Binder design against a HAD family phosphatase

The target is a HAD family phosphatase from Pasteurella multocida.

Target sequence: MLGLYELLHFLKARHIKMAVATSSFPKIIQAVFDKLKLWGYFILQCSADDEQLGKPHPAVYLKTIQKLGISSKECLVIEDSIVGLIAAKAANLRTFIVNTHYQNAQFAIADARLPTRLDVIKKLEDD

Starting minibinder: SSYAIMSILSEKEFAEVFAEILEDVKKNPKAKKAMEKKLDKYKNTKAGKKLKAVFENPDALKDPEFYKALKDDQQPKFKEFDDDFELVFRYLN

Structure prediction before any mutation:
Amino acid sequence: MLGLYELLHFLKARHIKMAVATSSFPKIIQAVFDKLKLWGYFILQCSADDEQLGKPHPAVYLKTIQKLGISSKECLVIEDSIVGLIAAKAANLRTFIVNTHYQNAQFAIADARLPTRLDVIKKLEDD
Amino acid sequence: SSYAIMSILSEKEFAEVFAEILEDVKKNPKAKKAMEKKLDKYKNTKAGKKLKAVFENPDALKDPEFYKALKDDQQPKFKEFDDDFELVFRYLN
Repeated sequence: MLGLYELLHFLKARHIKMAVATSSFPKIIQAVFDKLKLWGYFILQCSADDEQLGKPHPAVYLKTIQKLGISSKECLVIEDSIVGLIAAKAANLRTFIVNTHYQNAQFAIADARLPTRLDVIKKLEDD
Repeated sequence: SSYAIMSILSEKEFAEVFAEILEDVKKNPKAKKAMEKKLDKYKNTKAGKKLKAVFENPDALKDPEFYKALKDDQQPKFKEFDDDFELVFRYLN
């Protein structure tokens, strides 16, 4: 999980709200958050509890925006997968792809394509 | 102040961490016994069979049908299944 805590600390220090939008069920989210000690970073954990609405369907992102009470223009999504990218773009969200294959053409619709979360930090510092 | 960043942790990382949690269950005698009891309780369901397969070999979490099996289970008490496995995971804390 390269760069995860570095990015979380960076965002927390800047008072940027963080949310999880996932296809995982609530009890799996709880178990993962307990193991990774994530409860102090994310203000919202939103689950797609209907498999028909799982990524690439945008529903989990739309639900998350609604619960956050913010416009889509005030959100950034960090995804590593094509199905997550499709879901986020279908929700009209600015989306960075972060993975080791980021230059692959399937990711061309991303607003940025970066190899690591550390590169996300560098990009956000330049903004 | 209204800006938000979402999904920083990937679905793949969720699955990988969950596989690690299942390995931790195997190493804890109380958690392992509780898990085996719950797997037996649900042995005749798609979800129970899939979770048993994942518990025995965590690489089965790479199967994209895992979450579909949890939803496609024809048992009316899907929430009960989820709550039962939360109790297993509490032995790890």

All structures and binding outcomes here are computed predictions, with no experimental measurements behind them.

Round 1. The binder takes two changes, F78→I and N93→F. Its F78 rests against target F25, while its last residue, N93, grazes target D34. Set against the starting design, the predicted result is a tie. Neither new side chain holds a steady contact, so the aromatic pairing seems dispensable here. Ties are not carried forward, and the starting design remains the current lead.

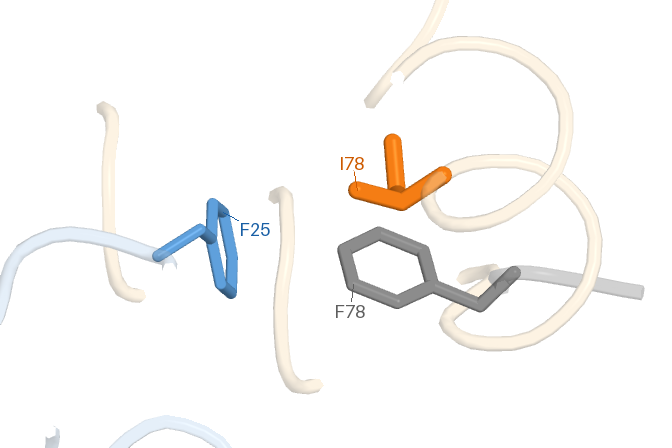
F78→I near target F25, with the old side chain gray, the new one orange and target residues blue. Throughout, dashed lines are the polar contacts of just the one model drawn; a bond that most other predictions lack is treated as absent in the text.

Round 2. Next come L9→G and E11→F. Binder L9 lies against target L36, and binder E11 hydrogen-bonds to target T22 and the S23 backbone while forming a salt bridge with K55. There is reason to expect much weaker binding. The variant finds no reliable placement on the target. Glycine removes a hydrophobic side chain and phenylalanine cannot replace those polar bonds, so either could be responsible. Both are dropped.

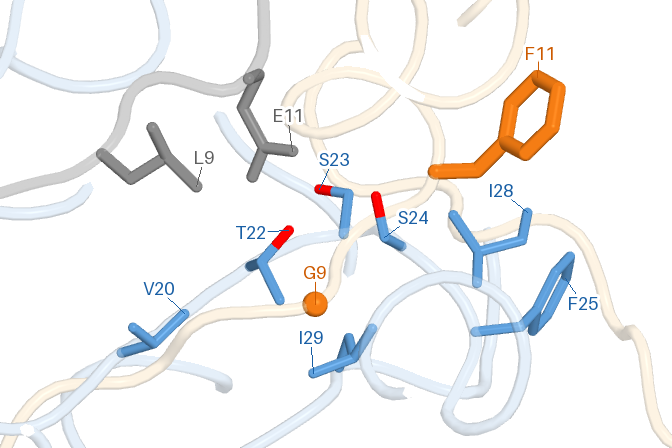
E11→F and L9→G, laid onto the earlier pose, near target T22, S23, S24 and F25.

Round 3. The changes are S2→N and Y67→S. Binder S2 brushes target I70 and E74, and Y67, in the binder's fifth helix, covers target S24, F25 and I28. Together they are predicted to be neutral for binding. The asparagine stays peripheral and the serine makes no lasting contact, suggesting that the tyrosine's packing adds little in this design.

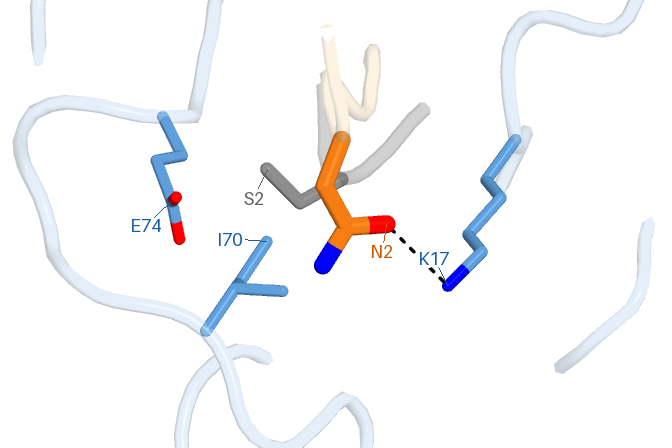
S2→N beside target K17, I70 and E74.

Round 4. K68→H alters a lysine in the same binder helix that has no steady partner on the target. Following this change, the modelled binder binds about as strongly as before. The histidine only skims target G54, probably too lightly to matter.

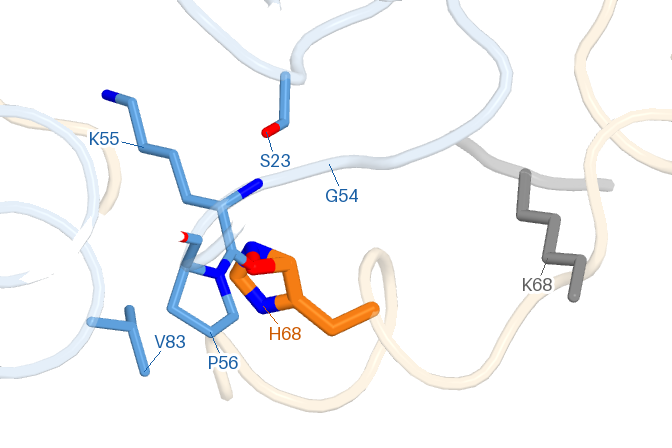
K68→H near target G54, K55 and P56, with the old binder laid onto the new pose.

Round 5. This round pairs K71→S with F89→N. Binder K71 lies along target D49 and D50, hydrogen-bonding to the D49 backbone, and binder F89 sits on target A31. Against the current lead, the prediction is another tie. The serine just reaches target Q52 and the asparagine has no stable contact. A lysine beside acidic residues looks well placed, but exposed polar contacts compete with water and may be worth little.

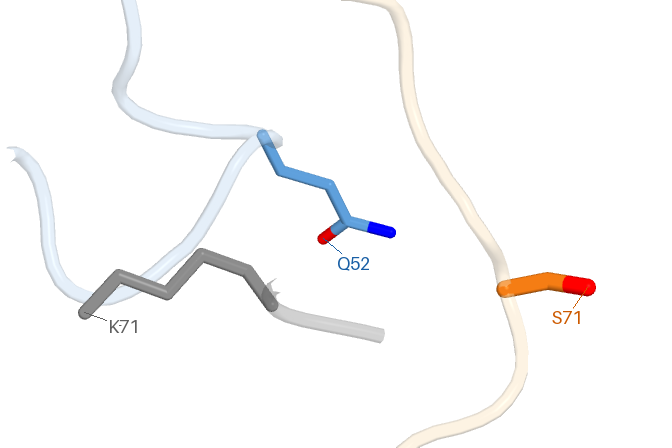
K71→S near target Q52, with the old binder laid onto the new pose.

Round 6. The binder receives E13→Y and D72→F. E13, in its first helix, touches target M1 and forms a salt bridge with R117, whereas binder D72 has no regular contact. Binding is expected to weaken. The tyrosine leans on target M1 and L36, the phenylalanine grazes E51, and the pose shifts, rearranging contacts at the binder's N-terminus. The lost salt bridge is a plausible cause, though the changes are not separated. The lead is unchanged.

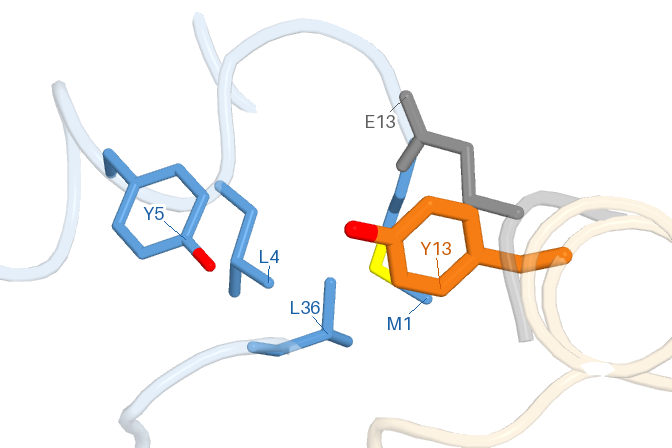
E13→Y among target M1, L4, Y5 and L36, with the old binder laid onto the new pose.

Round 7. K71→L revisits the binder lysine lying along target D49 and D50. This change is predicted to benefit binding. The leucine settles against target S23, S24 and F25, while binder Y67 gains a hydrogen bond to S24 and binder Q74 meets F25. Since serine here accompanied a tie, the gain probably comes from hydrophobic packing on this loop rather than simply removing a charge. The variant becomes the current lead.

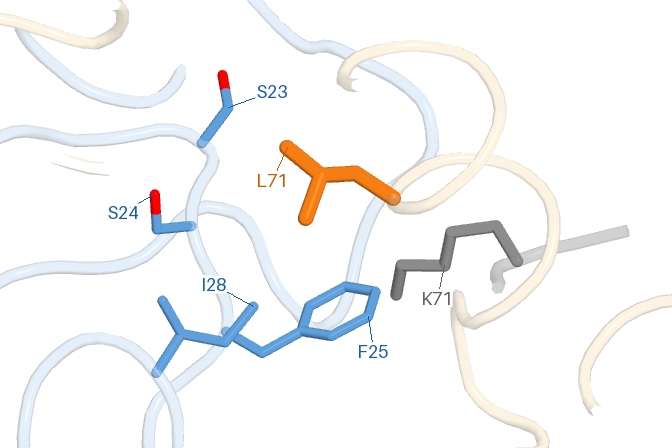
K71→L beside target S23, S24, F25 and I28, with the old binder laid onto the new pose.

Round 8. E13→Q and D24→N turn two acids in the binder's first helix into amides. E13 forms a salt bridge with target R117, and D24 with target K35. Following these changes, the binder is predicted to bind far more weakly. No dependable pose emerges. Amides keep roughly the same shape, which points to charge as the missing ingredient, without showing how much each bridge contributes. Neither is kept.

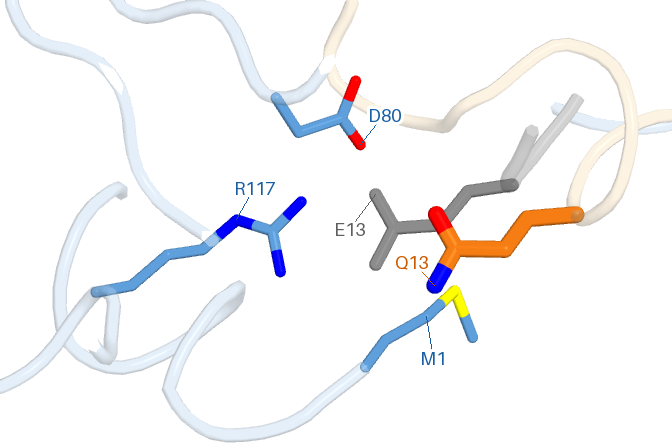
E13→Q near target M1, D80 and R117.

Round 9. The changes are Y3→H and Q75→R. Binder Y3 bonds backbone to backbone with target K17 and rests on E74 and L76. Binder Q75 touches target F25 and hydrogen-bonds to the A48 backbone. Compared with the current lead, the variant has the predicted advantage. The histidine keeps the K17 bond and adds backbone and side-chain hydrogen bonds to target E74. The arginine stays on F25, while binder F78 reaches target D49 and binder F81 reaches F25 and I28. Either end of the interface could supply the gain, and both changes join the lead.

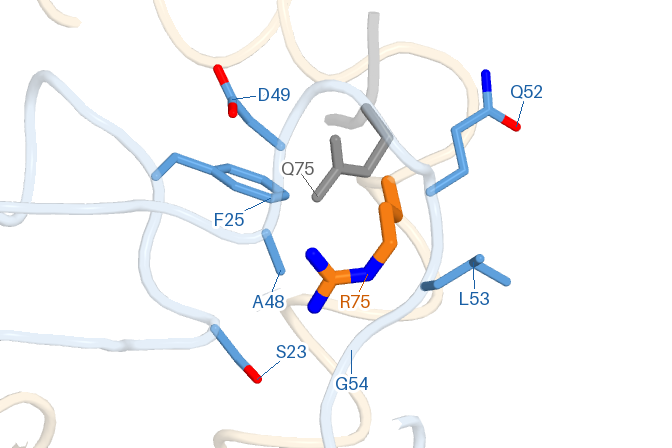
Q75→R near target F25, A48, D49 and Q52.

Round 10. E13→V, made alone, replaces the binder glutamate that touches target M1 and pairs with R117. There is reason to expect weaker binding. Valine keeps the M1 contact but cannot form the salt bridge, and binder L9 trades target L36 for L4, V20 and F33. This isolates position 13 and supports the inference that its negative charge matters. The glutamate stays.

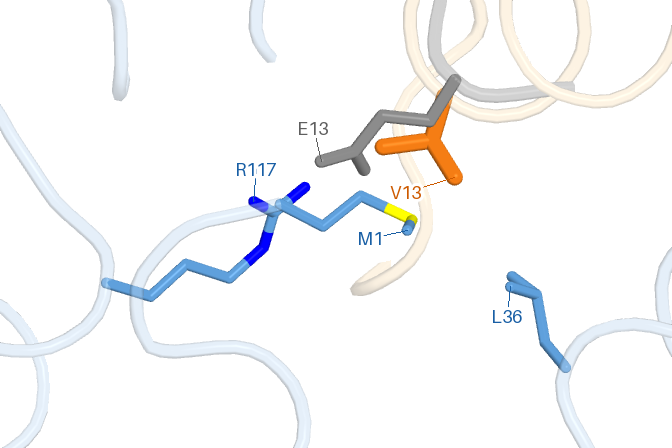
E13→V near target M1, L36 and R117.

Round 11. E13→R comes with R75→L. Binder E13 pairs with target R117, and binder R75 lies on target F25. The combination is predicted to be highly detrimental to binding. The arginine still touches target M1 and the leucine still touches F25, but the salt bridge disappears and binder Q74 and F78 leave F25. A positive charge near R117 probably adds repulsion, although R75→L may share the cost. Both are discarded.

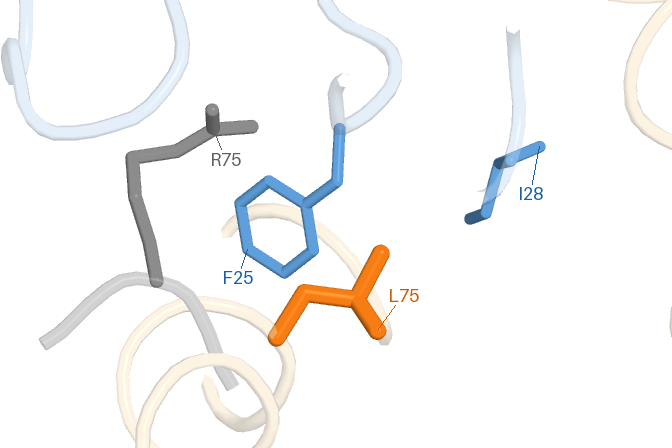
R75→L beside target F25 and I28, with the old binder laid onto the new pose.

Round 12. The pair is L9→M and K68→D. Binder L9 contacts target L36, and binder K68 now brushes target K55. With these changes, the modelled binder binds more weakly. Methionine reaches target M1 and V32 as well as L36, the aspartate finds no steady partner, and binder F89 loses target K27. The contacts offer no clear explanation, and the lead stands.

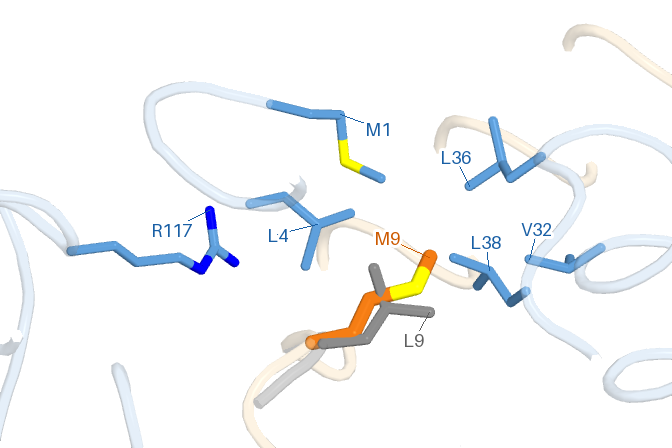
L9→M among target M1, L4, V32 and L36.

Round 13. Y67→L is combined with N93→D. In the current lead, binder Y67 hydrogen-bonds to target S24 and binder N93 grazes target D34. The comparison gives the current lead a large predicted advantage. Neither replacement holds a contact, and binder F81 leaves target F25 and I28. Serine at 67 was tolerated in round 3, but that was before the S24 bond formed. Losing this bond may now matter, or the new aspartate may be repelled by D34.

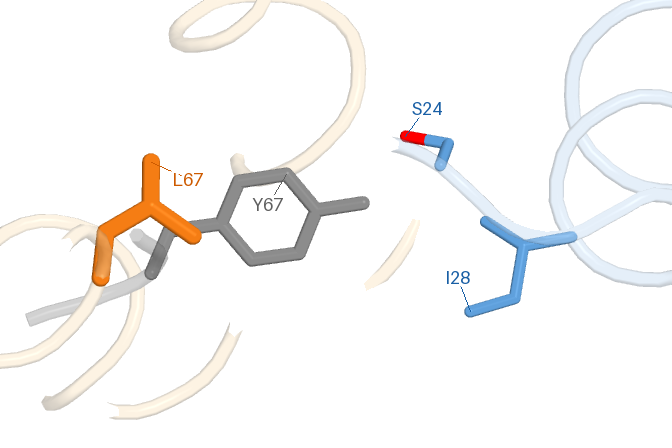
Y67→L near target S24 and I28.

Round 14. The binder takes S2→R and Q74→L. Its S2 lightly touches target I16 and E74 through L76, while its Q74 rests on target F25. Binding is expected to strengthen. The arginine only skims target I70 and E74. The leucine stays on F25, and binder F85 and F89 reach target I28 as binder F81 withdraws. A nonpolar side chain plausibly suits the F25 ring better than an amide, though the arginine may also contribute. Both enter the current lead.

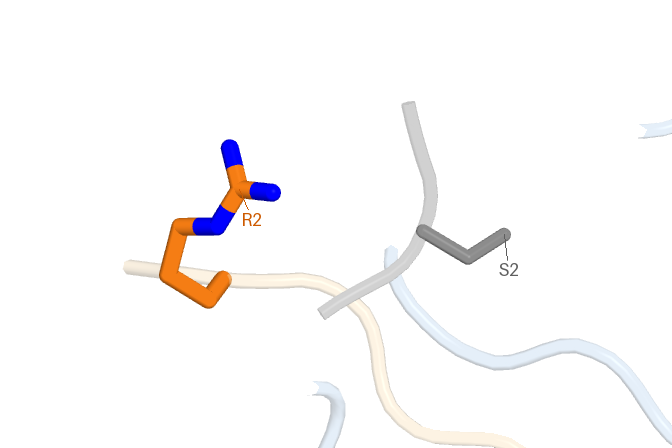
S2→R, with the old binder laid onto the new pose and no target residue close enough to draw.

Round 15. The changes are A4→V and E86→G. A4, in the binder's short strand, touches target K17 and forms backbone hydrogen bonds with E74 and L76. Binder E86 lies against target K27. The pair is predicted to be neutral for binding. Valine preserves the backbone bonds and adds target M18, L68 and I70, but binder M6 loses L68 and L93, and the glycine hardly meets K27. Gains and losses may cancel, and the lead is unchanged.

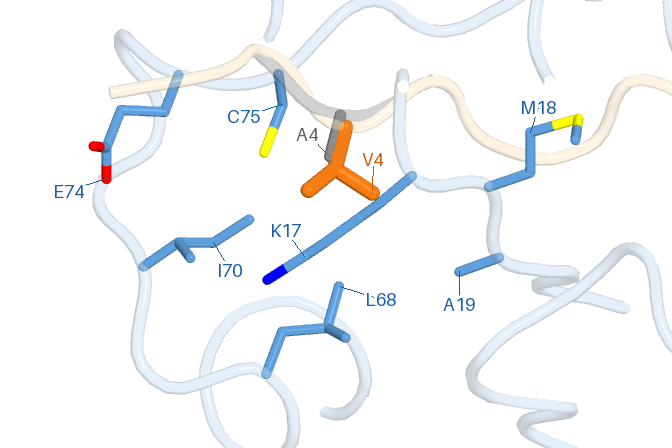
A4→V among target K17, M18, L68 and I70.

Round 16. A4→V returns, this time with I8→L. Binder A4 pairs with the target's backbone, while binder I8 nestles among target L8, M18 and F42 and bonds to R117 through its own backbone. The resulting binder is predicted to bind about as strongly as before. Valine again reaches target L68 and I70, and leucine adds target L7, L11 and I78. The pocket seems to accept either isomer, and the extra contacts bring no evident benefit.

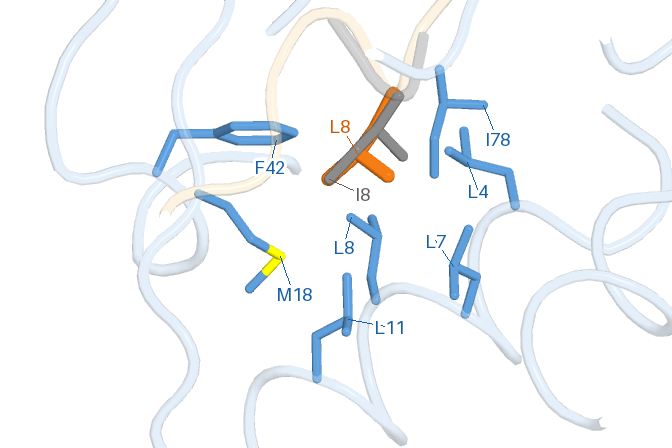
I8→L among target L7, L8, L11, M18, F42 and I78.

Round 17. A4→F puts an aromatic ring on the binder strand where alanine touches target K17. Against the current lead, it is a predicted tie. The ring reaches target I43, L68 and I70, while binder M6 again loses L68. Alanine, valine and phenylalanine all keep the bonds to target E74 and L76, suggesting that this position works mainly through its backbone.

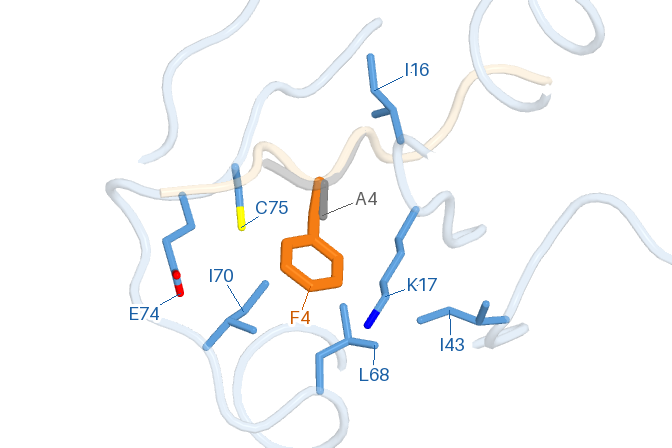
A4→F near target K17, I43, L68 and I70.

Round 18. E11→A is paired with K77→N. Binder E11 engages target T22, S23 and K55, whereas binder K77 has no steady contact. There is reason to expect weaker binding. Alanine makes only a backbone hydrogen bond to target D80, and the asparagine stays unengaged. Binder S10 loses its bond to D80, and binder F14 leaves target V20 and T22. As in round 2, losing the glutamate's network is a likely but unisolated cause. Both changes are dropped.

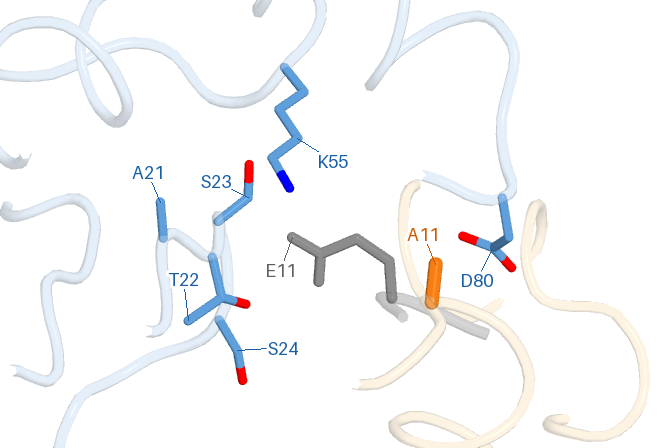
E11→A near target T22, S23, K55 and D80.

Round 19. I8→L is tried with K38→F. Binder I8 sits among target L8, M18 and F42, and K38, in the binder's second helix, has no lasting target contact. The combination is predicted to be detrimental to binding. Leucine fills the pocket as in round 16 and the phenylalanine stays off the target, yet binder L71 and R75 lose target F25. That earlier tie casts suspicion on K38→F, perhaps acting through the binder's fold. Neither is kept.

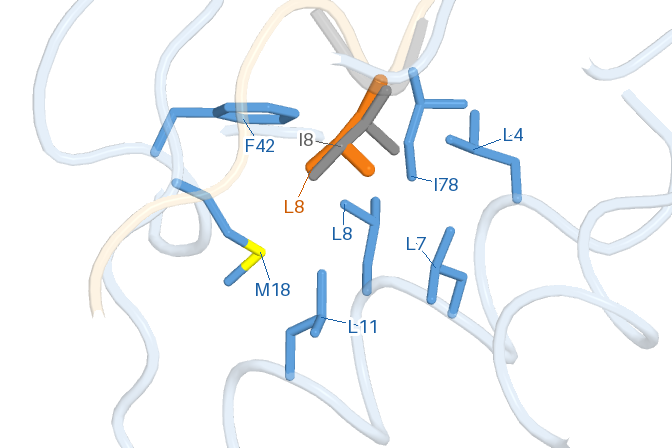
I8→L in the pocket lined by target L7, L8, L11, M18, F42 and I78.

The best design overall is the lead from round 14, carrying S2→R, Y3→H, K71→L, Q74→L and Q75→R. It is predicted to bind far better than the starting design, with a confidently modelled interface.

Final sequence: SRHAIMSILSEKEFAEVFAEILEDVKKNPKAKKAMEKKLDKYKNTKAGKKLKAVFENPDALKDPEFYKALLDDLRPKFKEFDDDFELVFRYLN

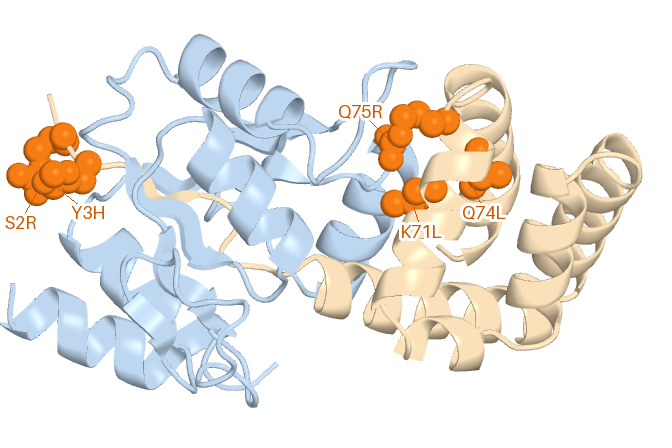
The final complex, with the target pale blue, the binder pale orange and side chains that differ from the start as orange spheres.

For this target, the predictions favor a binder whose residues 4 to 7 pair backbone to backbone with target K17, A19, E74, L76 and I78. Hydrophobic side chains at binder positions 5, 6, 8 and 9 fill the surrounding spaces, and enlarging position 4 adds no apparent benefit. In the binder's first helix, F14, V17, F18 and I21 cover the target surface around I28 and V32, although they were never varied.

The predictions also favor acids facing the target's basic residues: binder E13 with R117, E11 with K55 and D24 with K35. The evidence is firmest for E13, since every variant replacing it fares worse, including a single change.

The clearest predicted gain comes from leucine at binder position 71, against the target loop from S23 to F25. In the final design, binder L74, R75, F78 and F85 also gather around F25, while binder Y67 hydrogen-bonds to S24. The predictions argue against neutralizing or reversing the key acids, disturbing this cluster, or assuming that more contacts mean tighter binding.